Engineer: The target is an alpha/beta hydrolase from Bacillales, possibly just one domain of it: MQPNIQEHSAKIGTHTMFYRKAGSGSQTVVLMHGIPTNSFLWIEVIPRLAERFTVIAPDMIGYGKSSRASHEELTLPKQADHVRLLLDQLGVHEAHFIGHDLGSGVTQIFATKNPERVSSFVIIDGVAFSNWPLPKVVSLRYPTAPEFEPSPLFIERMMREGLLHQEQLTPELLKAMVEPFQTPSGPSELKEASLALEHHQTEEIVPQLKELTMPATILFGQYDRYLPPYWGLRLSETIPNATFKVLPDCSHYSMIDNPMVVVEEFMLHLEKAATVSV

The starting minibinder is: MMTREEKRKKLLKLIIQQVEISLQEDDNGDPPDLDFSFFDLDKFDSSDPEQLRKFLRQLKKIAENNPNFKYEFPGFISVLRSYYPDDVFDDFER

Predicted starting complex, target first:
């Protein structure tokens, strides 16, 4: 029986932030997507985690069904501030975080700025150090260039090249990723999202990462061509209580390639972390 | 816990795996002109800076001949700097 996934919105300053919510567990798990995805990335993950946890999966400002904004509001530090305000409004004072791609960077920044708010975290196929933004993502800054791909084609190519198992890119999943940017302003919105991305945002917090004390798990798909697994080893050696695992049947979108294995790894992490600290 | 040498070998193993994945996807049909024996980690002394330089010279040659691989080479350098003195990398700066 799948738990009901509720759709909500909250006003965060001048923005509206959309989030998916499921479950009623006493502990909360926050799921953070990246570029150019949204909370639908987690659609196979949410029901499984919701059997034991309250699950919150926001669409970051500038993405999915959330407000659009200029790039100054879309930097990873700003996204961490937006998520903090959402959690304050929801009465969530402490949570586990799971971050994918850009959501990895948001999670790292959030944990370094608000360590008392983070029970544990997982990084999966994530940005770290200088491994981002990709040239493909930088290309979104130039929507008038002759080689520019329209948003639907760009998004579909990003998804397909980031998956090991092409059959997992269902029409429903592709539609969910494409529709939020399939508007006349979609190209300019993706440009603003790309303009916000500077790898210094994760590099500058490395000294603070070395001081973190909460449990962390670092997961990378073996075939992740966007963000190769050797970055995960370095990240796990930087964060004192981190472990690292390579997922052998996964690429960049591990939660789509192999949702059951990914949920197993999340539950292993969460069960261990919930026993130790809460 | 892993020793420093075990960490270096794990990192080199992950780099080698990424190279193998990239070469298998080369649609050009030409095999790379390199000596694959440098990929035998059991015979490779990862703690010897000169052996690492030889490894990096081969990787740089691969990167120059494979456009998608070209962006990964700076990443290899960036990660390896955590485990070796900076002067190991003098010949590999852009």
């Amino acid at each position: 029986m799948q738990p009901n996934i509720q759709e909500h919105s909250a006003k965060i300053g001048t923005h509206t932030m959309f989030y998916r919510k499921a479950g009623s567990g006493s502990q909360t798990v926050v799921l953070m997507h990246g570029i150019p995805t949204n909370s639908f990335l987690w659609i196979e993950v949410i029901p499984r985690l919701a059997e034991r946890f309250t699950v919150i999966a926001p669409d970051m400002i500038g993405y999915g069904k959330s407000s659009r904004a200029s790039h100054e509001e879309l930097t990873l530090p700003k996204q961490a501030d937006h998520v903090r305000l959402l959690l304050d409004q929801l009465g969530v004072h402490e949570a586990h975080f799971i971050g994918h791609d850009l959501g990895s960077g948001v999670t790292q920044i959030f944990a370094t700025k608000n360590p008392e708010r983070v029970s544990s975290f997982v990084i999966i196929d994530g940005v770290a150090f200088s491994n981002w933004p990709l040239p493909k993502v930088v290309s979104l800054r130039y929507p008038t260039a002759p080689e520019f791909e329209p948003s639907p084609l760009f998004i579909e190519r990003m998804m397909r090249e980031g998956l090991l198992h092409q059959e997992q890119l269902t029409p429903e999943l592709l539609k969910a990723m494409v529709e939020p940017f399939q508007t006349p302003s979609g190209p300019s919105e993706l440009k603003e999202a790309s303009l916000a991305l500077e790898h210094h945002q994760t590099e500058e917090i490395v000294p603070q990462l070395k001081e973190l004390t909460m449990p962390a798990t670092i997961l990378f798909g073996q075939y992740d061509r966007y963000l190769p697994p050797y970055w995960g080893l370095r990240l796990s050696e930087t964060i004192p209580n981190a472990t690292f695992k390579v997922l052998p049947d996964c690429s960049h979108y591990s939660m789509i390639d192999n949702p059951m294995v990914v949920v197993e790894e999340f539950m292993l992490h969460l069960e261990k972390a919930a026993t130790v600290s809460v | 816990m892993m020793t420093r040498e075990e960490k270096r070998k794990k990192l080199l193993k992950l780099i080698i795996q990424q190279v193998e994945i990239s070469l298998q996807e080369d649609d050009n049909g030409d095999p790379p002109d390199l000596d694959f024996s440098f990929f035998d980690l059991d015979k490779f002394d990862s703690s010897d800076p000169e052996q690492l330089r030889k490894f990096l010279r081969q990787l740089k040659k691969i990167a120059e001949n494979n456009p998608n691989f070209k962006y990964e080479f700076p990443g290899f350098i960036s990660v390896l700097r955590s485990y070796y003195p900076d002067d190991v990398f003098d010949d590999f700066e852009r």

Analyst: All structures and binding effects here are model predictions, not experimental findings.

Engineer: In the first round, does Q18→I + E25→K in the binder help or hurt?

Analyst: It hurts predicted binding. Q18, in the binder's first helix, rests against target P228 and Y230, while E25, in a loop, forms a salt bridge with target R225. The variant has no reliable placement on the target. Losing the polar amide or putting a positive charge near R225 could be responsible, but this round can't separate them.

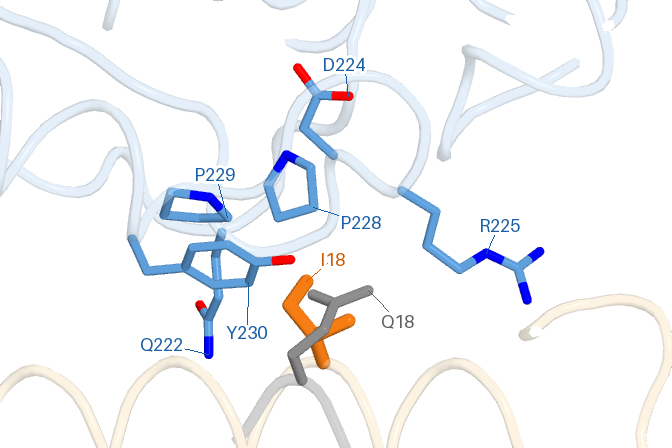
Q18→I near target P228 and Y230, with the old side chain gray, the new one orange and target residues blue. Each close-up shows one of several predicted models, with close polar atoms joined by dashes; the description keeps to bonds found in a majority of the models.

Engineer: Say whether K10→L raises binding.

Analyst: It doesn't; predicted binding is flat. In the first helix, the lysine lies against target L233 and F244. Leucine keeps only F244, and binder L14 also loses touch with L233. Extra hydrophobicity alone seems to add little here, so the starting design stays.

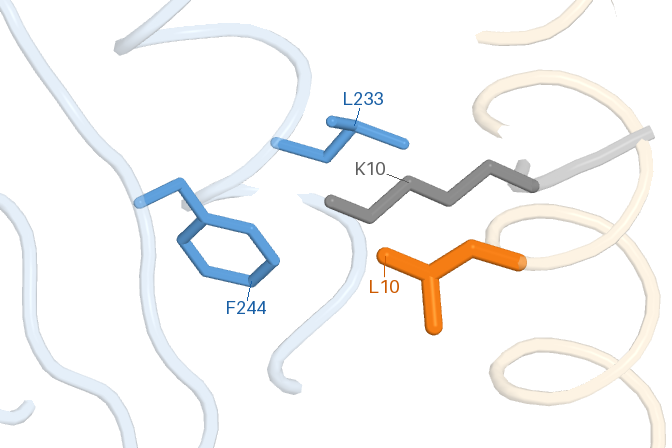
K10→L with target L233 and F244.

Engineer: Say we engineered K7→E + E25→Q into the binder. Gain, loss, or no real change?

Analyst: No real change is predicted. Position 7, in the first helix, still touches target E237, now with a like charge. Q25 gives up the salt bridge and only grazes target R225, while binder I21 picks up target Q222. Neither original charge looks essential, but the edits aren't kept.

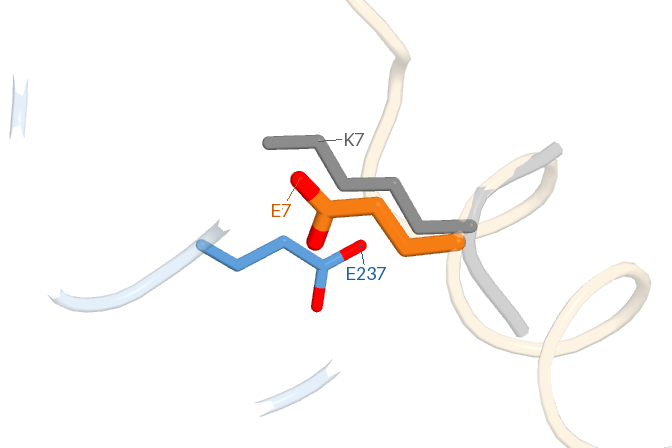
K7→E with target E237.

Engineer: With V79→M, does the binder become less sticky toward the target?

Analyst: Yes, it is predicted to be less sticky. V79, in the third helix, nestles against target Y230, W231 and R234. With methionine, the binding arrangement becomes uncertain. Both are hydrophobic, so I infer that this spot suits a compact side chain better than a long, flexible one.

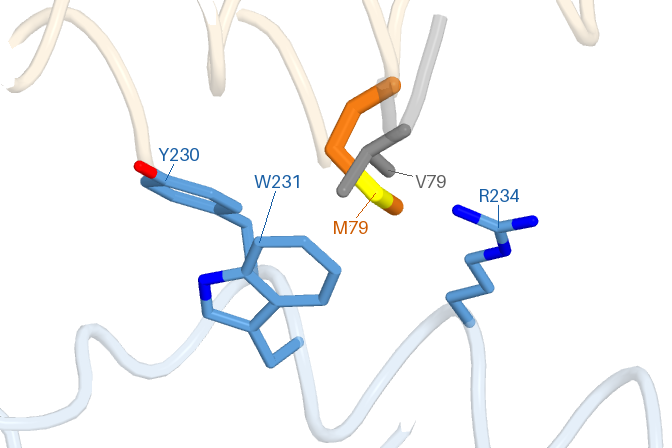
V79→M with target Y230, W231 and R234.

Engineer: Does R57→E + E72→M help or hurt?

Analyst: Neither, in the predictions. Position 57, in the second helix, has no lasting target contact either way. In the third helix, E72 skims target Y230, and methionine merely skims P228 as well. Binder L11 gains contact with Y230, but the starting design remains the best design so far.

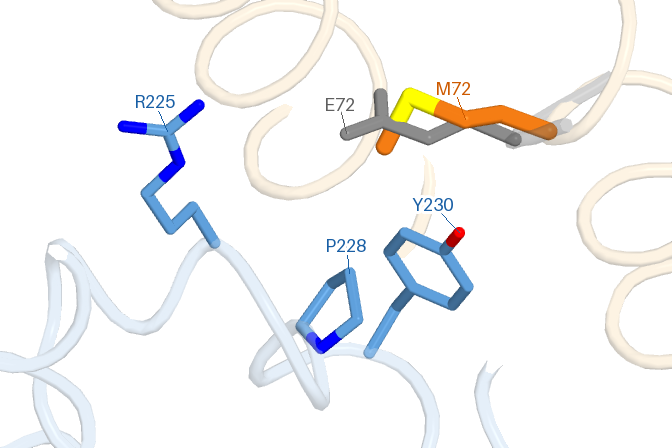
E72→M with target R225, P228 and Y230.

Engineer: Say whether L14→I + I21→Y + Y71→N + V79→Y raises binding.

Analyst: It doesn't; it lowers predicted binding sharply. In the first helix, L14 sits against target Y230, L233 and F244, and I21 against Y223. In the third, Y71 meets target P135, and V79 the patch around W231. The variant finds no dependable fit. Tyrosine may crowd position 79, but no single edit can be blamed.

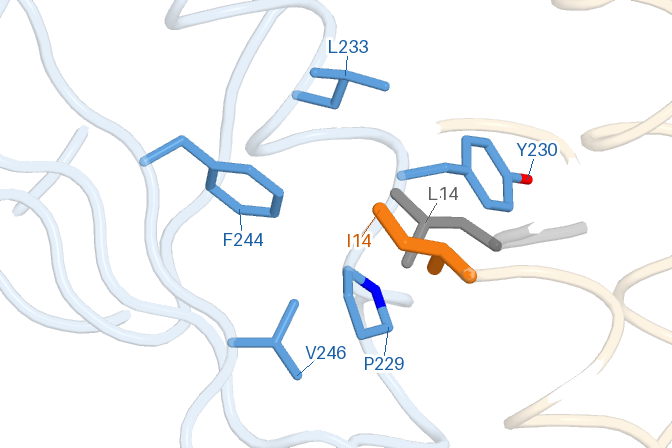
L14→I with target Y230, L233 and F244.

Engineer: Say we engineered in L14→V alone. Gain, loss, or no real change?

Analyst: A large predicted loss, with no trustworthy placement left. Valine is shorter than leucine and branches next to the backbone, which suits helices less. It probably can't fill the space between target Y230, L233 and F244 as leucine does. The previous round's isoleucine shares that early branching.

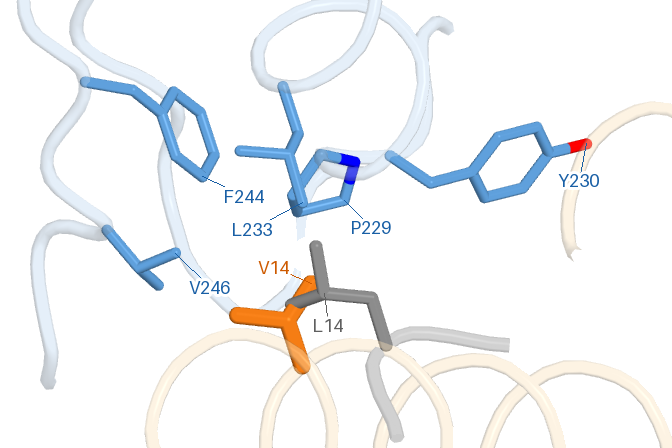
L14→V with target Y230, L233 and F244.

Engineer: With K10→E + G75→D, does the binder become less sticky?

Analyst: No, it is predicted to be about equally sticky. E10 keeps target L233 and loses F244. In the third helix, G75 hardly reaches target Y230 and W231, whereas aspartate leans on W231. There seems to be room for a side chain at 75, but this pair isn't carried forward.

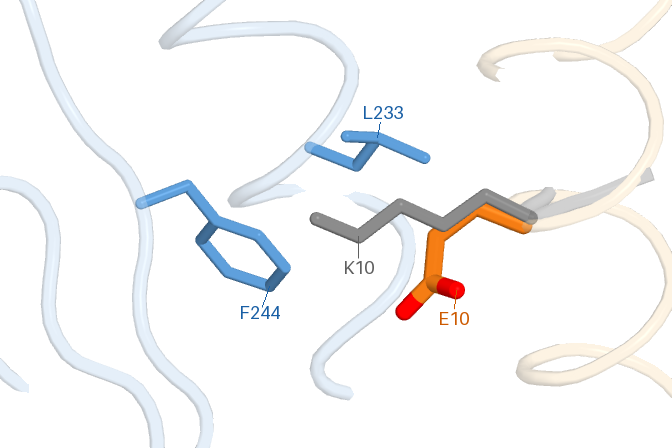
K10→E with target L233 and F244.

Engineer: Does S82→N help or hurt?

Analyst: Neither; predicted binding holds level. S82, in the third helix, hydrogen-bonds to target R234, which asparagine only brushes. Elsewhere, binder L11 gains contact with target L233, and binder E72 a hydrogen bond to target Y230. These may offset the lost bond. Serine stays.

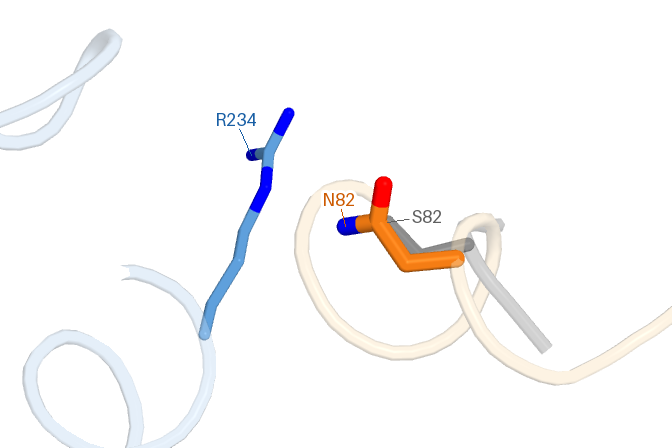
S82→N with target R234.

Engineer: Say whether K10→L + E25→V + Y71→W + V79→D raises binding.

Analyst: It doesn't; predicted binding falls steeply. The original residues touch target L233, F244, R225, P135 and the patch around W231, but the variant's contacts can't be read with confidence. K10→L was harmless alone. I suspect D79, since burying a charge against aromatic rings is costly, though the edits at 25 and 71 could contribute.

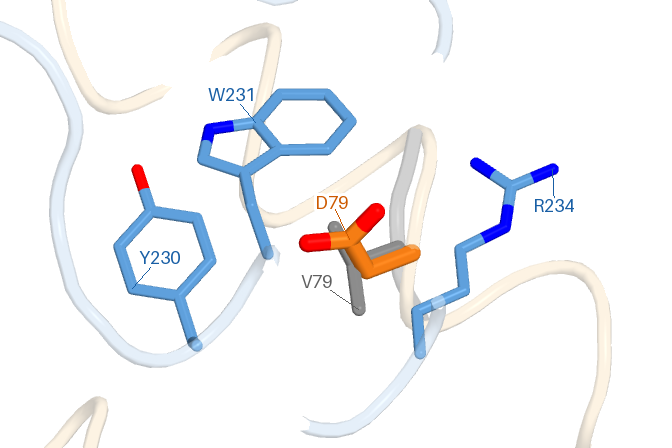
V79→D, laid onto the earlier design's pose, with target Y230, W231 and R234.

Engineer: Say we engineered in E25→Q + V79→E. Gain, loss, or no real change?

Analyst: A large predicted loss, and the binder's position is again uncertain. E25→Q was tolerated alongside K7→E, which points toward E79. Although target R234 is close, glutamate probably can't replace valine's snug, nonpolar fit against Y230 and W231. The starting design still stands.

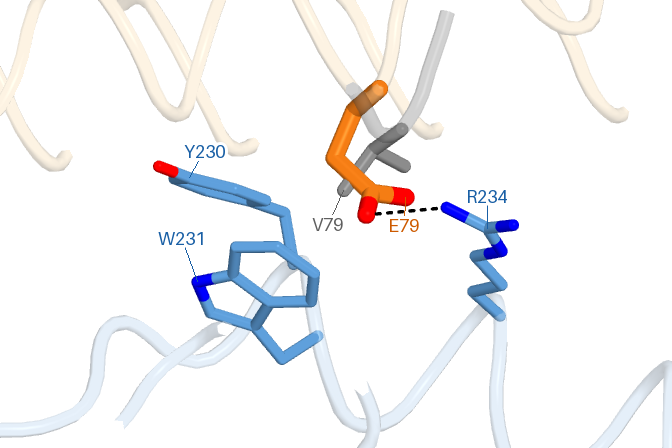
V79→E with target Y230, W231 and R234.

Engineer: With S82→D, does the binder become less sticky?

Analyst: No, it is predicted to become stickier, and this is now the best design so far. Serine's hydrogen bond to target R234 gives way to close contact and a salt bridge, while binder L11 gains target L233. Asparagine is similar in size and made that same L11 contact without a benefit, so the negative charge is the likely cause.

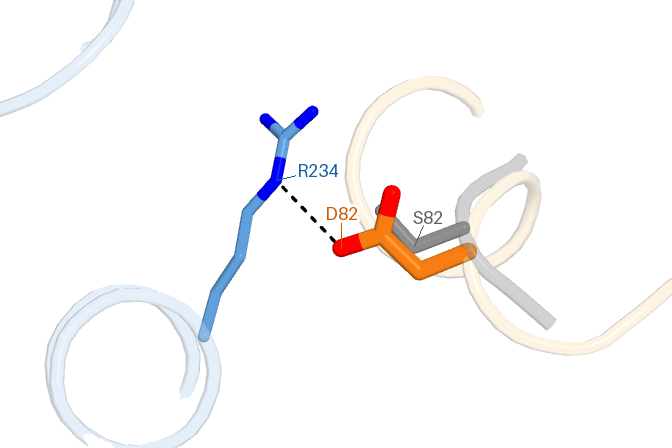
S82→D with target R234.

Engineer: On top of that, does K10→L + E72→R help or hurt?

Analyst: It helps predicted binding, and both edits are kept. E72 only grazed target R225 and Y230. Arginine hydrogen-bonds to the backbone of R225 and lies along P228, its long side chain apparently suited to reaching that loop. L10 retains just a faint touch on target F244. Binder L11 shifts from target L233 to Y230, L14 loses L233, and S78 adds a backbone hydrogen bond with target R234. K10→L was neutral on the starting design, so R72 is the likelier contributor.

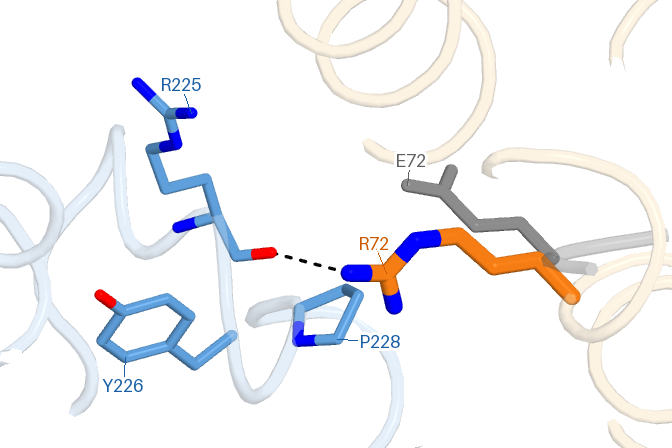
E72→R with target R225, Y226 and P228.

Engineer: Say whether G75→H + F76→H raises binding.

Analyst: It does in the predictions, and both join the best design so far. Glycine scarcely reached target W231, but H75 rests against it and hydrogen-bonds to the backbone of target S130. Next along the helix, H76 keeps phenylalanine's contact with target Y230 and adds a hydrogen bond to it. Histidine offers a flat ring with polar nitrogens, which plausibly suits both spots, though their shares can't be separated.

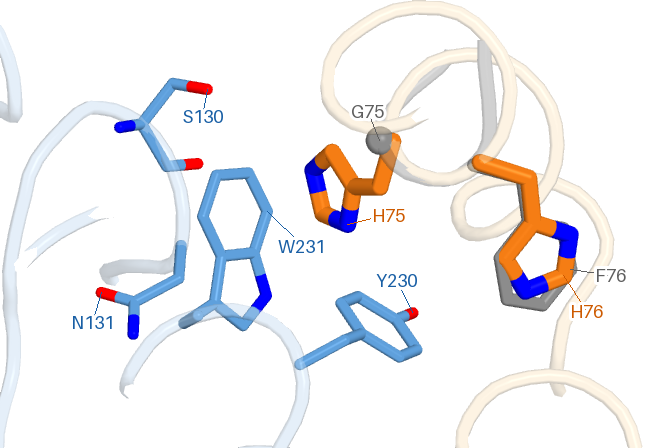
G75→H + F76→H with target S130, Y230 and W231.

Engineer: Say we engineered in L41→E + L56→I + S78→E + Y83→F. Gain, loss, or no real change?

Analyst: A predicted gain, and all four are kept. Position 41, in a loop, and 56, in the second helix, make no sustained target contact before or after. In the third helix, S78 hydrogen-bonded to target R234. E78 instead forms a salt bridge with it, lies against W231 and hydrogen-bonds to S130, despite approaching the like-charged target E203. Y83 hardly met target L233 and E237, whereas F83, lacking the hydroxyl, settles against both and R234. Binder Q18 gains a hydrogen bond to target Y230, V79 and D82 pick up close contact with R234, and E25 loses its salt bridge to R225. E78 and F83 are plausible drivers, but neither is isolated.

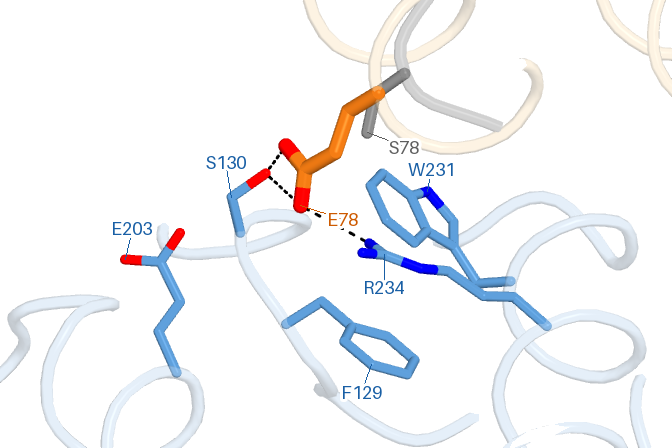
S78→E with target S130, E203, W231 and R234.

Engineer: Which design is best overall?

Analyst: That last one, with a confidently modelled interface and far better predicted binding than the start: MMTREEKRKLLLKLIIQQVEISLQEDDNGDPPDLDFSFFDEDKFDSSDPEQLRKFIRQLKKIAENNPNFKYRFPHHIEVLRDFYPDDVFDDFER

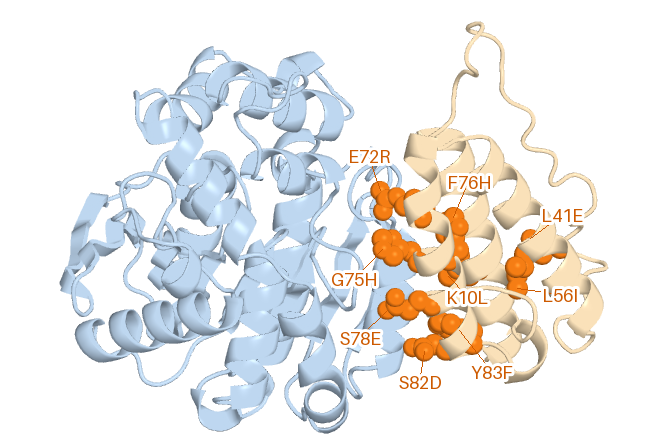
The final complex, with the target pale blue, the binder pale orange and side chains that differ from the start as orange spheres.

Engineer: So what does this target want from a binder?

Analyst: The predictions favor the binder's first and third helices closing around the target helix bearing Y230, W231, L233 and R234. At the core, they favor leucine at binder position 14 and compact valine at 79, supported by L11, I15 and Q18 against target Y230.

Around that core, they favor acids facing target R234, most clearly D82 and probably E78. From combined edits, they also favor arginine at 72 to reach the target loop's backbone, histidines at 75 and 76 for ring contact with hydrogen bonding, and phenylalanine at 83. Binder positions 7, 10 and 25 appear more forgiving.

They argue against shortening L14 or lengthening V79, and probably against a charge at 79. An acid seems to pay off beside R234 only where it leaves the hydrophobic core intact.